The target is the terminase small subunit.

Target sequence: MSNKEREIAGLEHRIEAAKGAIAHAEDVRKLLGNKLFRDVILQKFCVEHCARYVQESGDPLLSAENRADALNMAQAAGHLRRWLDLAIRMGESEAGLLPSIQEELDTVRAEPEDDEE

Starting binder sequence: SRRRRRRRVRRILRKQMDLVAQSLSEELPESASPESREQFDYFLDELYDLFDDFIDDAVDNLDSPGFDDRVPRKFRLIFNLFFFFADFLLKFR

Modelled complex:
Amino acid sequence: MSNKEREIAGLEHRIEAAKGAIAHAEDVRKLLGNKLFRDVILQKFCVEHCARYVQESGDPLLSAENRADALNMAQAAGHLRRWLDLAIRMGESEAGLLPSIQEELDTVRAEPEDDEE
Amino acid sequence: SRRRRRRRVRRILRKQMDLVAQSLSEELPESASPESREQFDYFLDELYDLFDDFIDDAVDNLDSPGFDDRVPRKFRLIFNLFFFFADFLLKFR
């Protein structure tokens, strides 16, 4: 495989990865628009149950193991929210980058074939 | 050539870095104090320094097996850490 062919394949792979991240972000946006997801995951788990778990993590009447478990559950709510937010932000970044990757691919395709370097 | 490929990789990664920096700057509210803006600018300078090191490492290893998958994955990890940290700073400022 020539250096040019290798570079084209790499850029094509990068474009497909960007499209995948964009599609994933759209799927997350669909979840955020779904009433059951908002009510059950975002409101009940991430807000209401998370607040209860934080209170339990400091409750002296619970065992140390149960307090640690409660803290883990509260932290899981935060991790889920962050994971969802990251997916959307990454999709936006990839969408903004995609035209630049395409321009580089067009440039490589227009370049003369190199000697093996 | 290898030199042209190195420049191209660097250009793409710098563009992505600029997009991240722009996105982070848009998170800073218009009402932010001069002190908060100064702290955010310092954070951005540190981010650019980190990304410069990342870009240099990527370019130095562009012939490594799996480069096309590994470098975007590493960028995604750095991206996650910086948005997590930026959200923390902005929420508690």

All structures and binding outcomes described here are computed predictions, not measurements.

## Trial 1: R4I+Q16N

Carrying R4I+Q16N, the binder is probably much weaker than the starting design, which is retained. Binder R4 forms a salt bridge with target E111, while Q16 hydrogen-bonds to target E94 and lies against L97. Isoleucine removes the charge and asparagine shortens the reach. Either could matter, but the variant has no reliable binding arrangement to inspect.

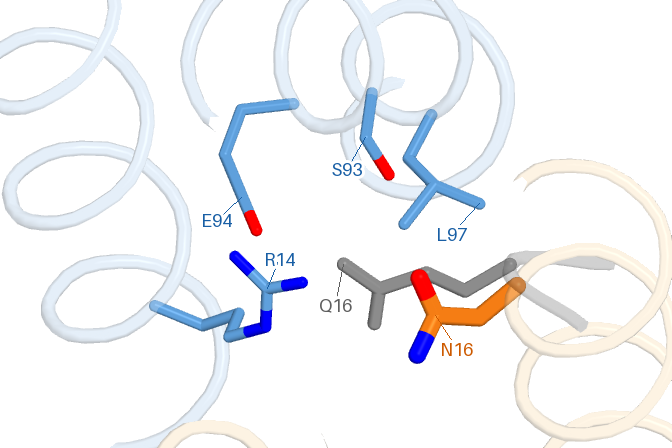
Q16N near target R14, S93, E94 and L97, with the old side chain gray, the new one orange and target residues blue. Throughout, dashed lines are the polar contacts of just the one model drawn; only those that persist from model to model count as bonds in the text.

## Trial 2: R5Y+I12Y

The R5Y+I12Y variant is thought to be far less able to bind the target and is discarded. On the binder's first helix, R5 touches target E7, and I12 rests against target L97 and E104. Bulky rings may fit poorly along this surface, although the variant's placement is too uncertain to implicate either one.

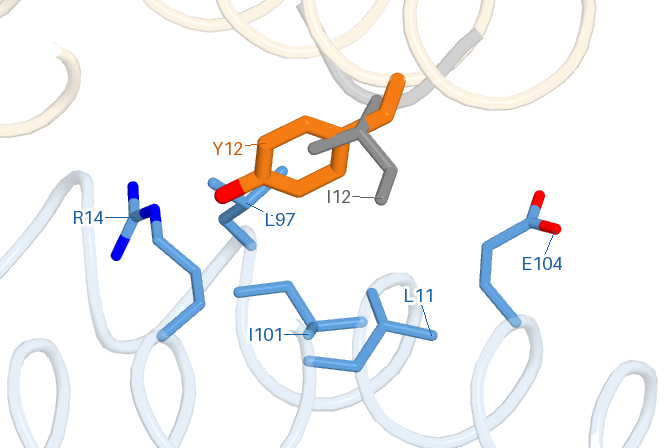
I12Y, overlaid on the earlier design's pose, with target L11, R14, L97, I101 and E104.

## Trial 3: L19A

Within the binder, L19A sharply decreases predicted affinity and is not kept. L19, also on the first helix, covers target G96 and L97, whereas the alanine variant finds no dependable position on the target. Glycine leaves room for a neighboring side chain, which leucine probably fills and alanine cannot.

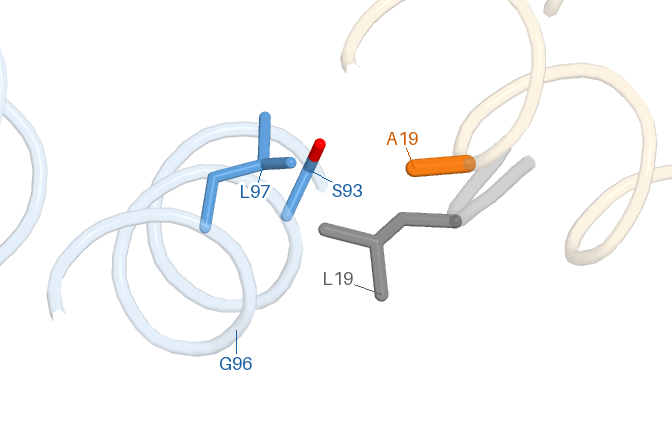
L19A beside target S93, G96 and L97.

## Trial 4: K15M

With K15M, predicted binding is far down, and the starting design stands. Binder K15 lies against target L97, but the variant cannot be placed with confidence. Methionine could offer similar nonpolar contact, so packing does not explain the loss. Lysine's charge may help on this acidic target, though it has no salt bridge.

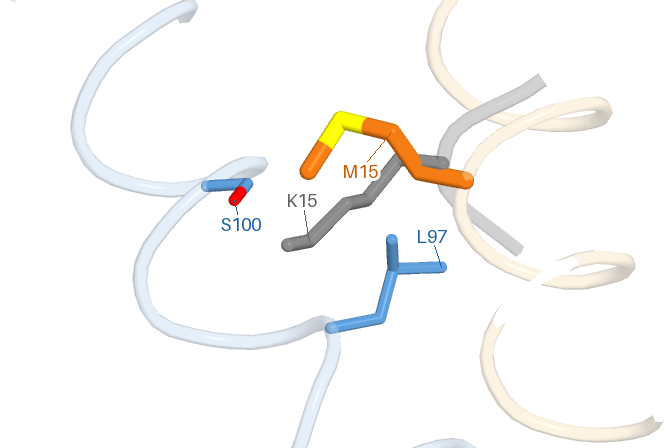
K15M beside target L97 and S100.

## Trial 5: R8H+R11A

Carrying R8H+R11A, the binder is probably much weaker, so the pair is dropped. Binder R8 forms salt bridges with target E7, E104 and E111 and touches V108, while R11 also pairs with E104. No reliable complex emerges for the variant. Short, largely neutral histidine and uncharged alanine presumably leave this acidic patch poorly matched.

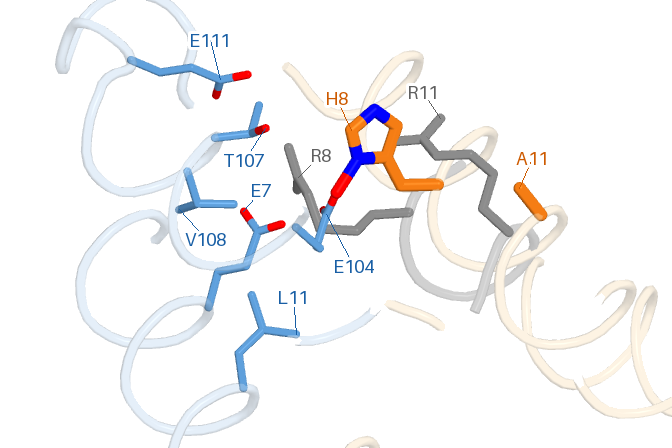
R8H+R11A with target E7, L11, E104, T107, V108 and E111.

## Trial 6: D69G+F83H

The D69G+F83H variant is thought to be less able to bind and is set aside. On the binder's third helix, D69 hydrogen-bonds to target H13, and F83 leans on target R89. Glycine removes the bonding side chain and may loosen the helix, while histidine offers a smaller, more polar ring. The variant's position is uncertain, and the two effects cannot be separated.

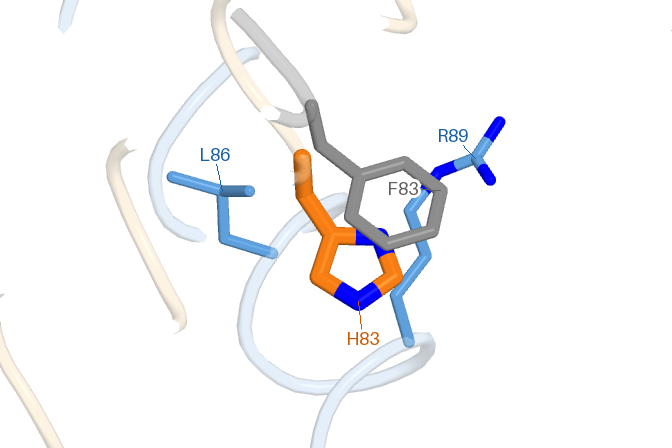
F83H beside target L86 and R89.

## Trial 7: R5H+F84Q

R5H+F84Q decreases the binder's predicted affinity and is not adopted. H5 keeps the contact with target E7 and adds a backbone hydrogen bond to it, and Q84 touches target R82 as F84 does. Elsewhere, binder D69 loses its hydrogen bond to target H13. That loss may contribute, as may giving up a positive charge and an aromatic ring.

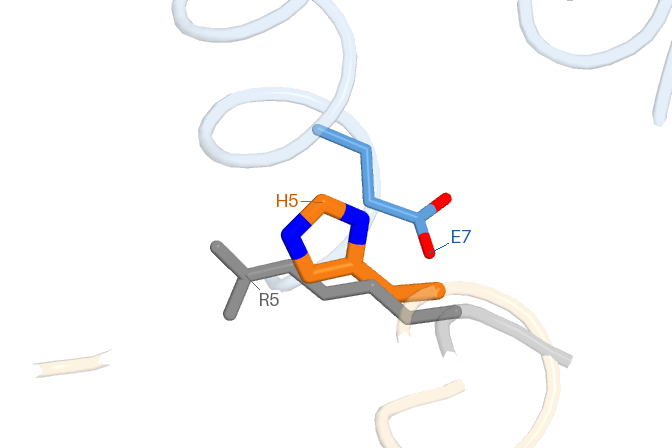
R5H beside target E7.

## Trial 8: V20T

With V20T, predicted binding is up, and this variant becomes the best design so far. V20, on the first helix, makes no lasting contact with the target, whereas T20 grazes target S93. A hydroxyl may suit a neighboring serine better than a methyl group does, but so faint a contact does not fully explain the gain.

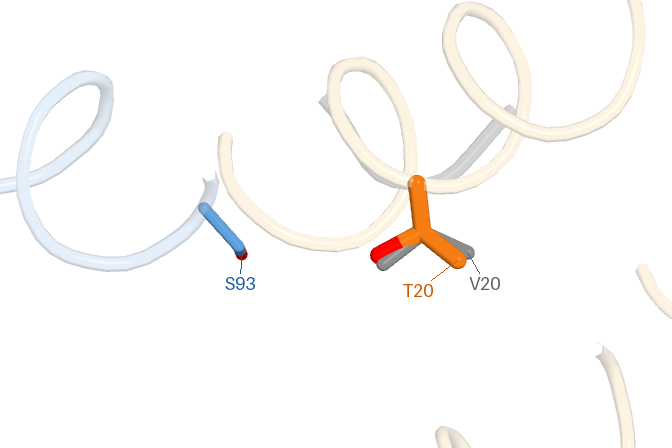
V20T beside target S93.

## Trial 9: F84H+D87W

Carrying F84H+D87W, the binder is probably weaker than the best design so far, and neither substitution is kept. H84 preserves the contact of F84 with target R82. Binder D87 only brushes R82, and W87 has no consistent partner. The tryptophan thus adds bulk without adding interface, while histidine makes position 84 more polar, and either could be responsible.

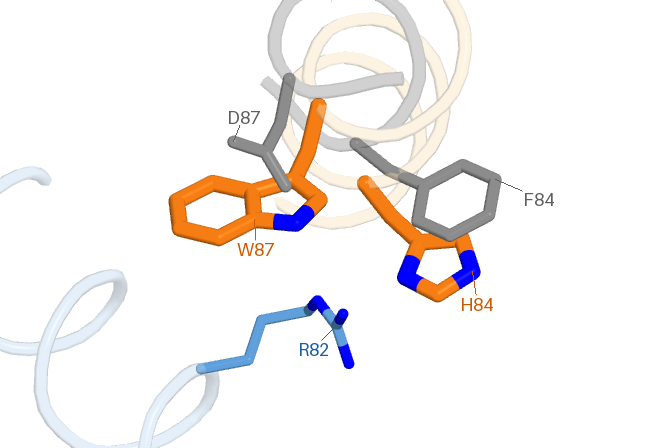
F84H+D87W near target R82.

## Trial 10: S23V+P72Y

The S23V+P72Y variant is thought to be better able to bind and becomes the best design so far. Binder S23 has no stable contact, but V23 nestles against target R89, E92 and S93. On the third helix, P72 only skims target R14, whereas Y72 lies against R14 and A17. Both substitutions plausibly help by burying more surface, and neither can be credited alone.

Elsewhere, binder E26 gains a salt bridge with target R89 but approaches the like-charged E92, and F83 reaches target D85. Binder I12 loses contact with target L97, and Q16 loses its hydrogen bond to E94.

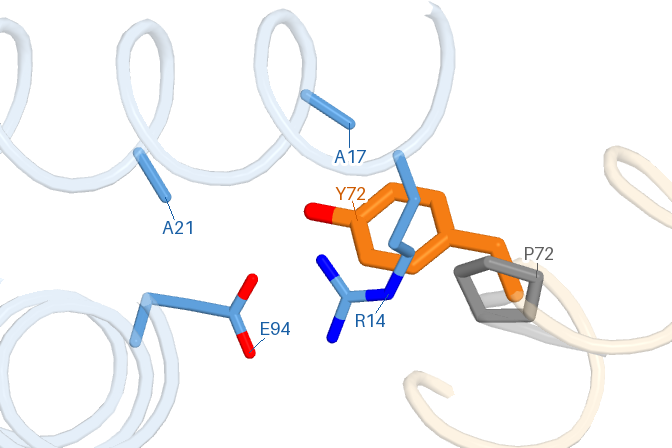
P72Y with target R14, A17, A21 and E94.

## Trial 11: R5Q+K15R

R5Q+K15R greatly decreases predicted affinity and is discarded. Binder R5 and K15 touch target E7 and L97, respectively, and the variant has no trustworthy placement. Arginine preserves the charge at position 15, so charge there is not enough to sustain this variant. Either the broader arginine tip fits poorly or neutralizing position 5 is costly.

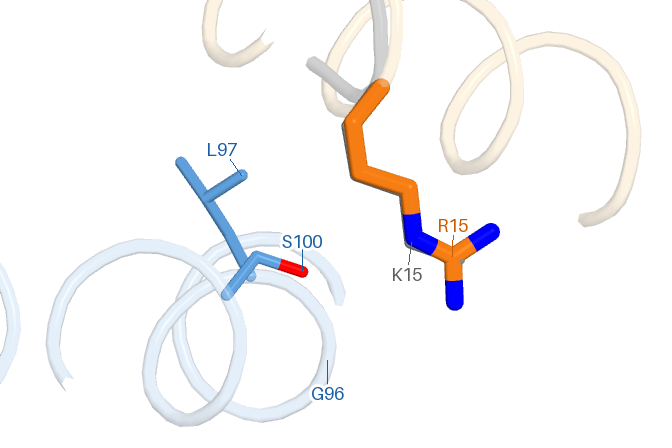
K15R beside target G96, L97 and S100.

## Trial 12: E26K+G66D

With E26K+G66D, predicted binding is up, giving a new best design so far. Binder E26 pairs with target R89 while sitting near E92. K26 reverses this arrangement, forming a salt bridge with E92 and lying against R89 despite their like charges. Binder F84 also gains contact with target L86.

Loop position 66 has no regular target contact before or after. The lysine is therefore the more visible explanation, but an indirect effect of D66 cannot be excluded.

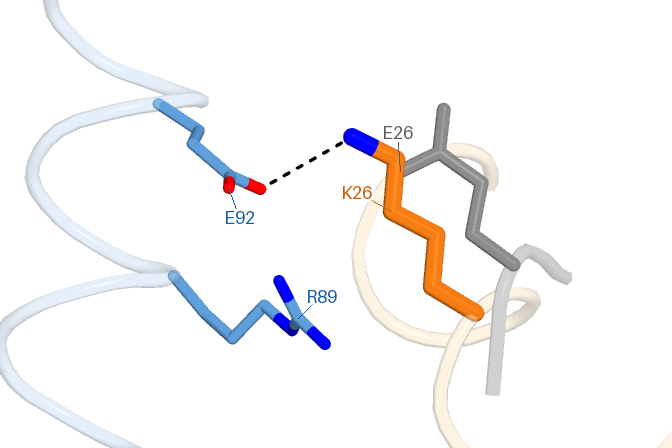
E26K with target R89 and E92.

## Trial 13: S1D+Q16E

Carrying S1D+Q16E, the binder is probably much weaker, and the pair is rejected. In the best design so far, S1 has no persistent contact and Q16 rests on target L97. The variant cannot be reliably positioned. Both substitutions add negative charge to a binder segment that faces many target glutamates, so repulsion is a plausible cause.

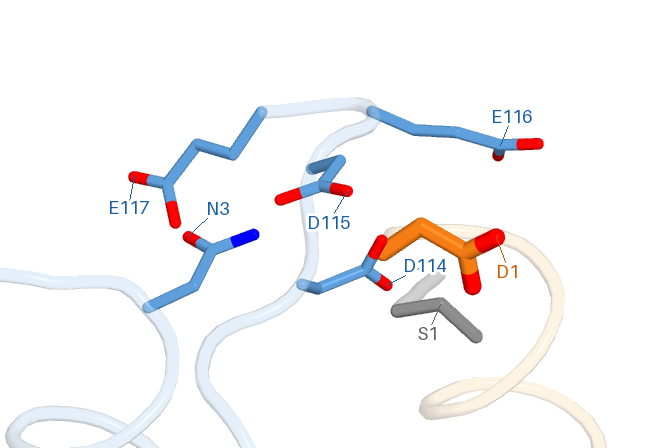
S1D with target N3, D114, D115, E116 and E117.

## Trial 14: Q16A+D68Y

The Q16A+D68Y variant is thought to be far less able to bind and is not retained. Binder Q16 touches target L97, and D68, on the third helix, sits against target G10. Alanine may give up useful packing, while tyrosine may be awkwardly large. With no dependable complex, the cause remains open.

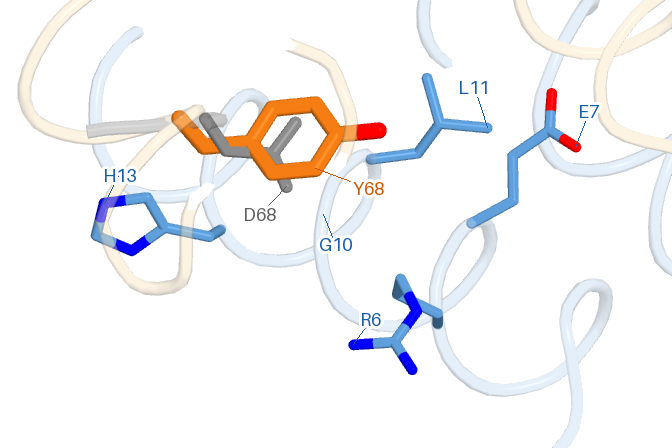
D68Y with target R6, E7, G10, L11 and H13.

## Trial 15: F75Q

Within the binder, F75Q markedly decreases predicted affinity and is dropped. F75, on the third helix, packs against target M90, whereas Q75 makes no sustained contact. Binder K26 also loses its interactions with target R89 and E92. Aromatic rings pair well with methionine, and this single substitution suggests that the pairing helps seat the wider interface.

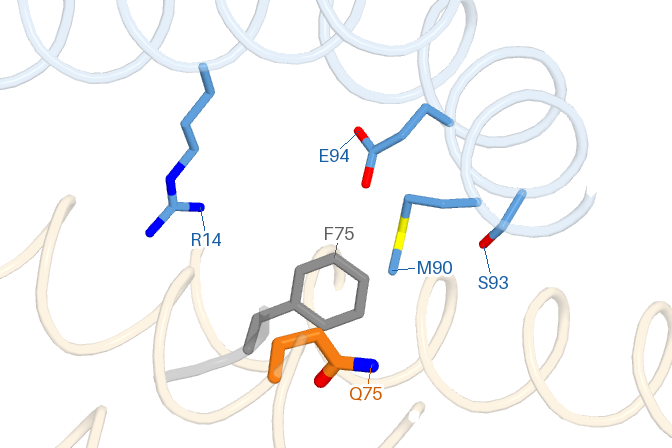
F75Q with target R14, M90, S93 and E94.

## Trial 16: D68Y+F84T

With D68Y+F84T, predicted binding is down, and the best design so far is unchanged. Y68 extends the contact with target G10 to L11 and R14, and binder Y72 reaches target E94. However, F84 covers target R82 and L86, while T84 only grazes R82. Binder F79 also loses target L86, and K26 leaves R89. Weaker coverage of L86 may outweigh the added tyrosine contacts.

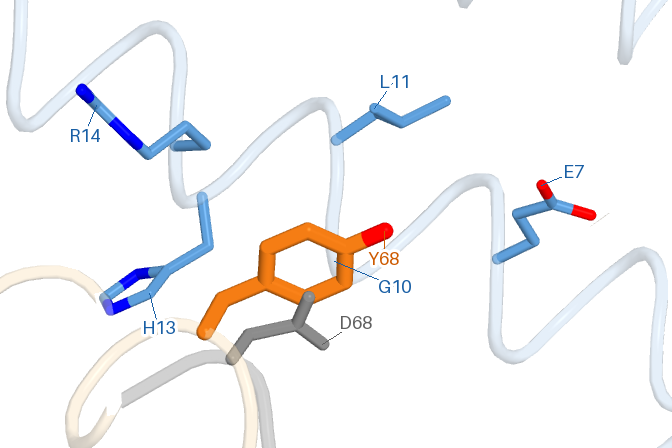
D68Y with target E7, G10, L11, H13 and R14.

## Trial 17: L19A+D60A

Carrying L19A+D60A, the binder is probably weaker, so neither substitution is kept. Where L19 covers target G96 and L97, A19 only brushes S93 and L97. Position 60, on the second helix, has no steady target contact in either form. Binder K15 loses target L97 and R8 no longer packs against E7, although D87 gains a salt bridge with target R89. As in trial 3, shortening L19 is the likely cause.

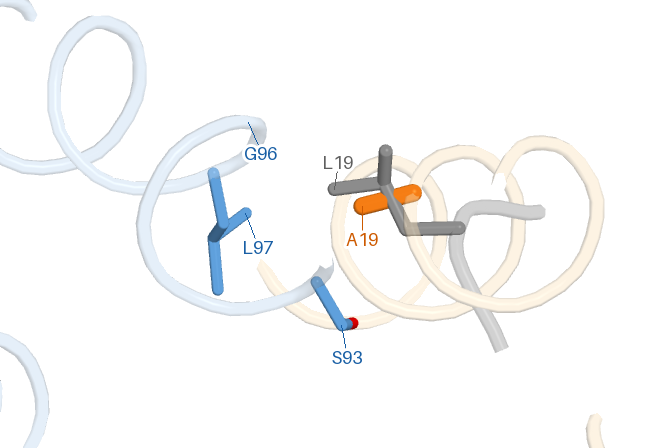
L19A beside target S93, G96 and L97.

## Trial 18: L62V+F84D

The L62V+F84D variant is thought to be far less able to bind and is discarded. D84 forms a salt bridge with target R82 but gives up the packing of F84 against R82 and L86. Loop position 62 has no lasting contact either way. Binder Q16 and Y72 gain interactions with target E94, while F79 loses L86 and K26 leaves R89. The new charge pair seems a poor exchange for nonpolar coverage, though L62V may also contribute.

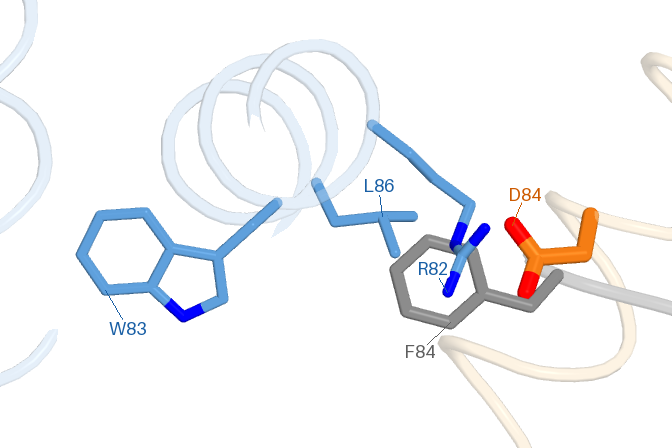
F84D with target R82, W83 and L86.

## Trial 19: D68Y+F75E

D68Y+F75E strongly decreases predicted affinity and is not adopted. Y68 keeps the contact with target G10 and adds E7, while E75 trades packing against target M90 for a salt bridge with R14. Binder E27 now lies against target R89, but K26 leaves it, and D69 loses its hydrogen bond to H13. Together with F75Q, this points to the lost contact with M90 as a likely cause.

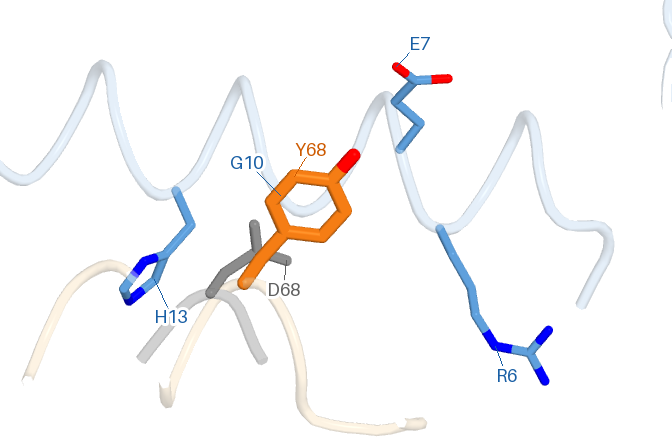
D68Y with target R6, E7, G10 and H13.

## What the predictions favor

The best design overall comes from trial 12. It carries V20T+S23V+E26K+G66D+P72Y and is predicted to bind far better than the starting design.

Final binder sequence: SRRRRRRRVRRILRKQMDLTAQVLSKELPESASPESREQFDYFLDELYDLFDDFIDDAVDNLDSPDFDDRVYRKFRLIFNLFFFFADFLLKFR

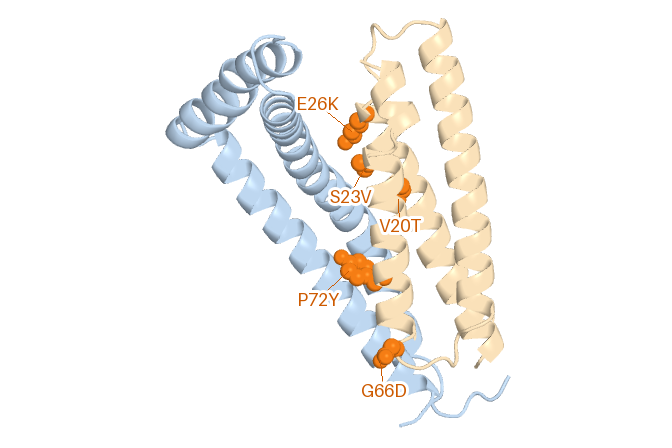
The whole final complex, with the target pale blue, the binder pale orange and side chains that differ from the start as orange spheres.

On the binder's first helix, the predictions favor long, positive side chains at positions 4, 8 and 11, facing target E7, E104 and E111. Around target L97, they favor lysine at 15 and leucine at 19, both supported by single substitutions, and probably glutamine at 16. Further along, threonine at 20, valine at 23 and lysine at 26 suit the surface around target R89, E92 and S93, although only T20 is tested alone.

On the third helix, the predictions favor aromatic packing: Y72 against target R14 and A17, F75 against M90, and F79, F83 and F84 around L86. The evidence is most direct for F75. Every polar replacement of F84 also fares worse, but always alongside another substitution.

The predictions argue against shortening L19, removing positive charge or adding negative charge near the acidic patch, and exchanging phenylalanines for polar residues, even when a salt bridge results. Extra contacts alone are no assurance of better predicted binding, since no variant containing D68Y improves on the design it comes from.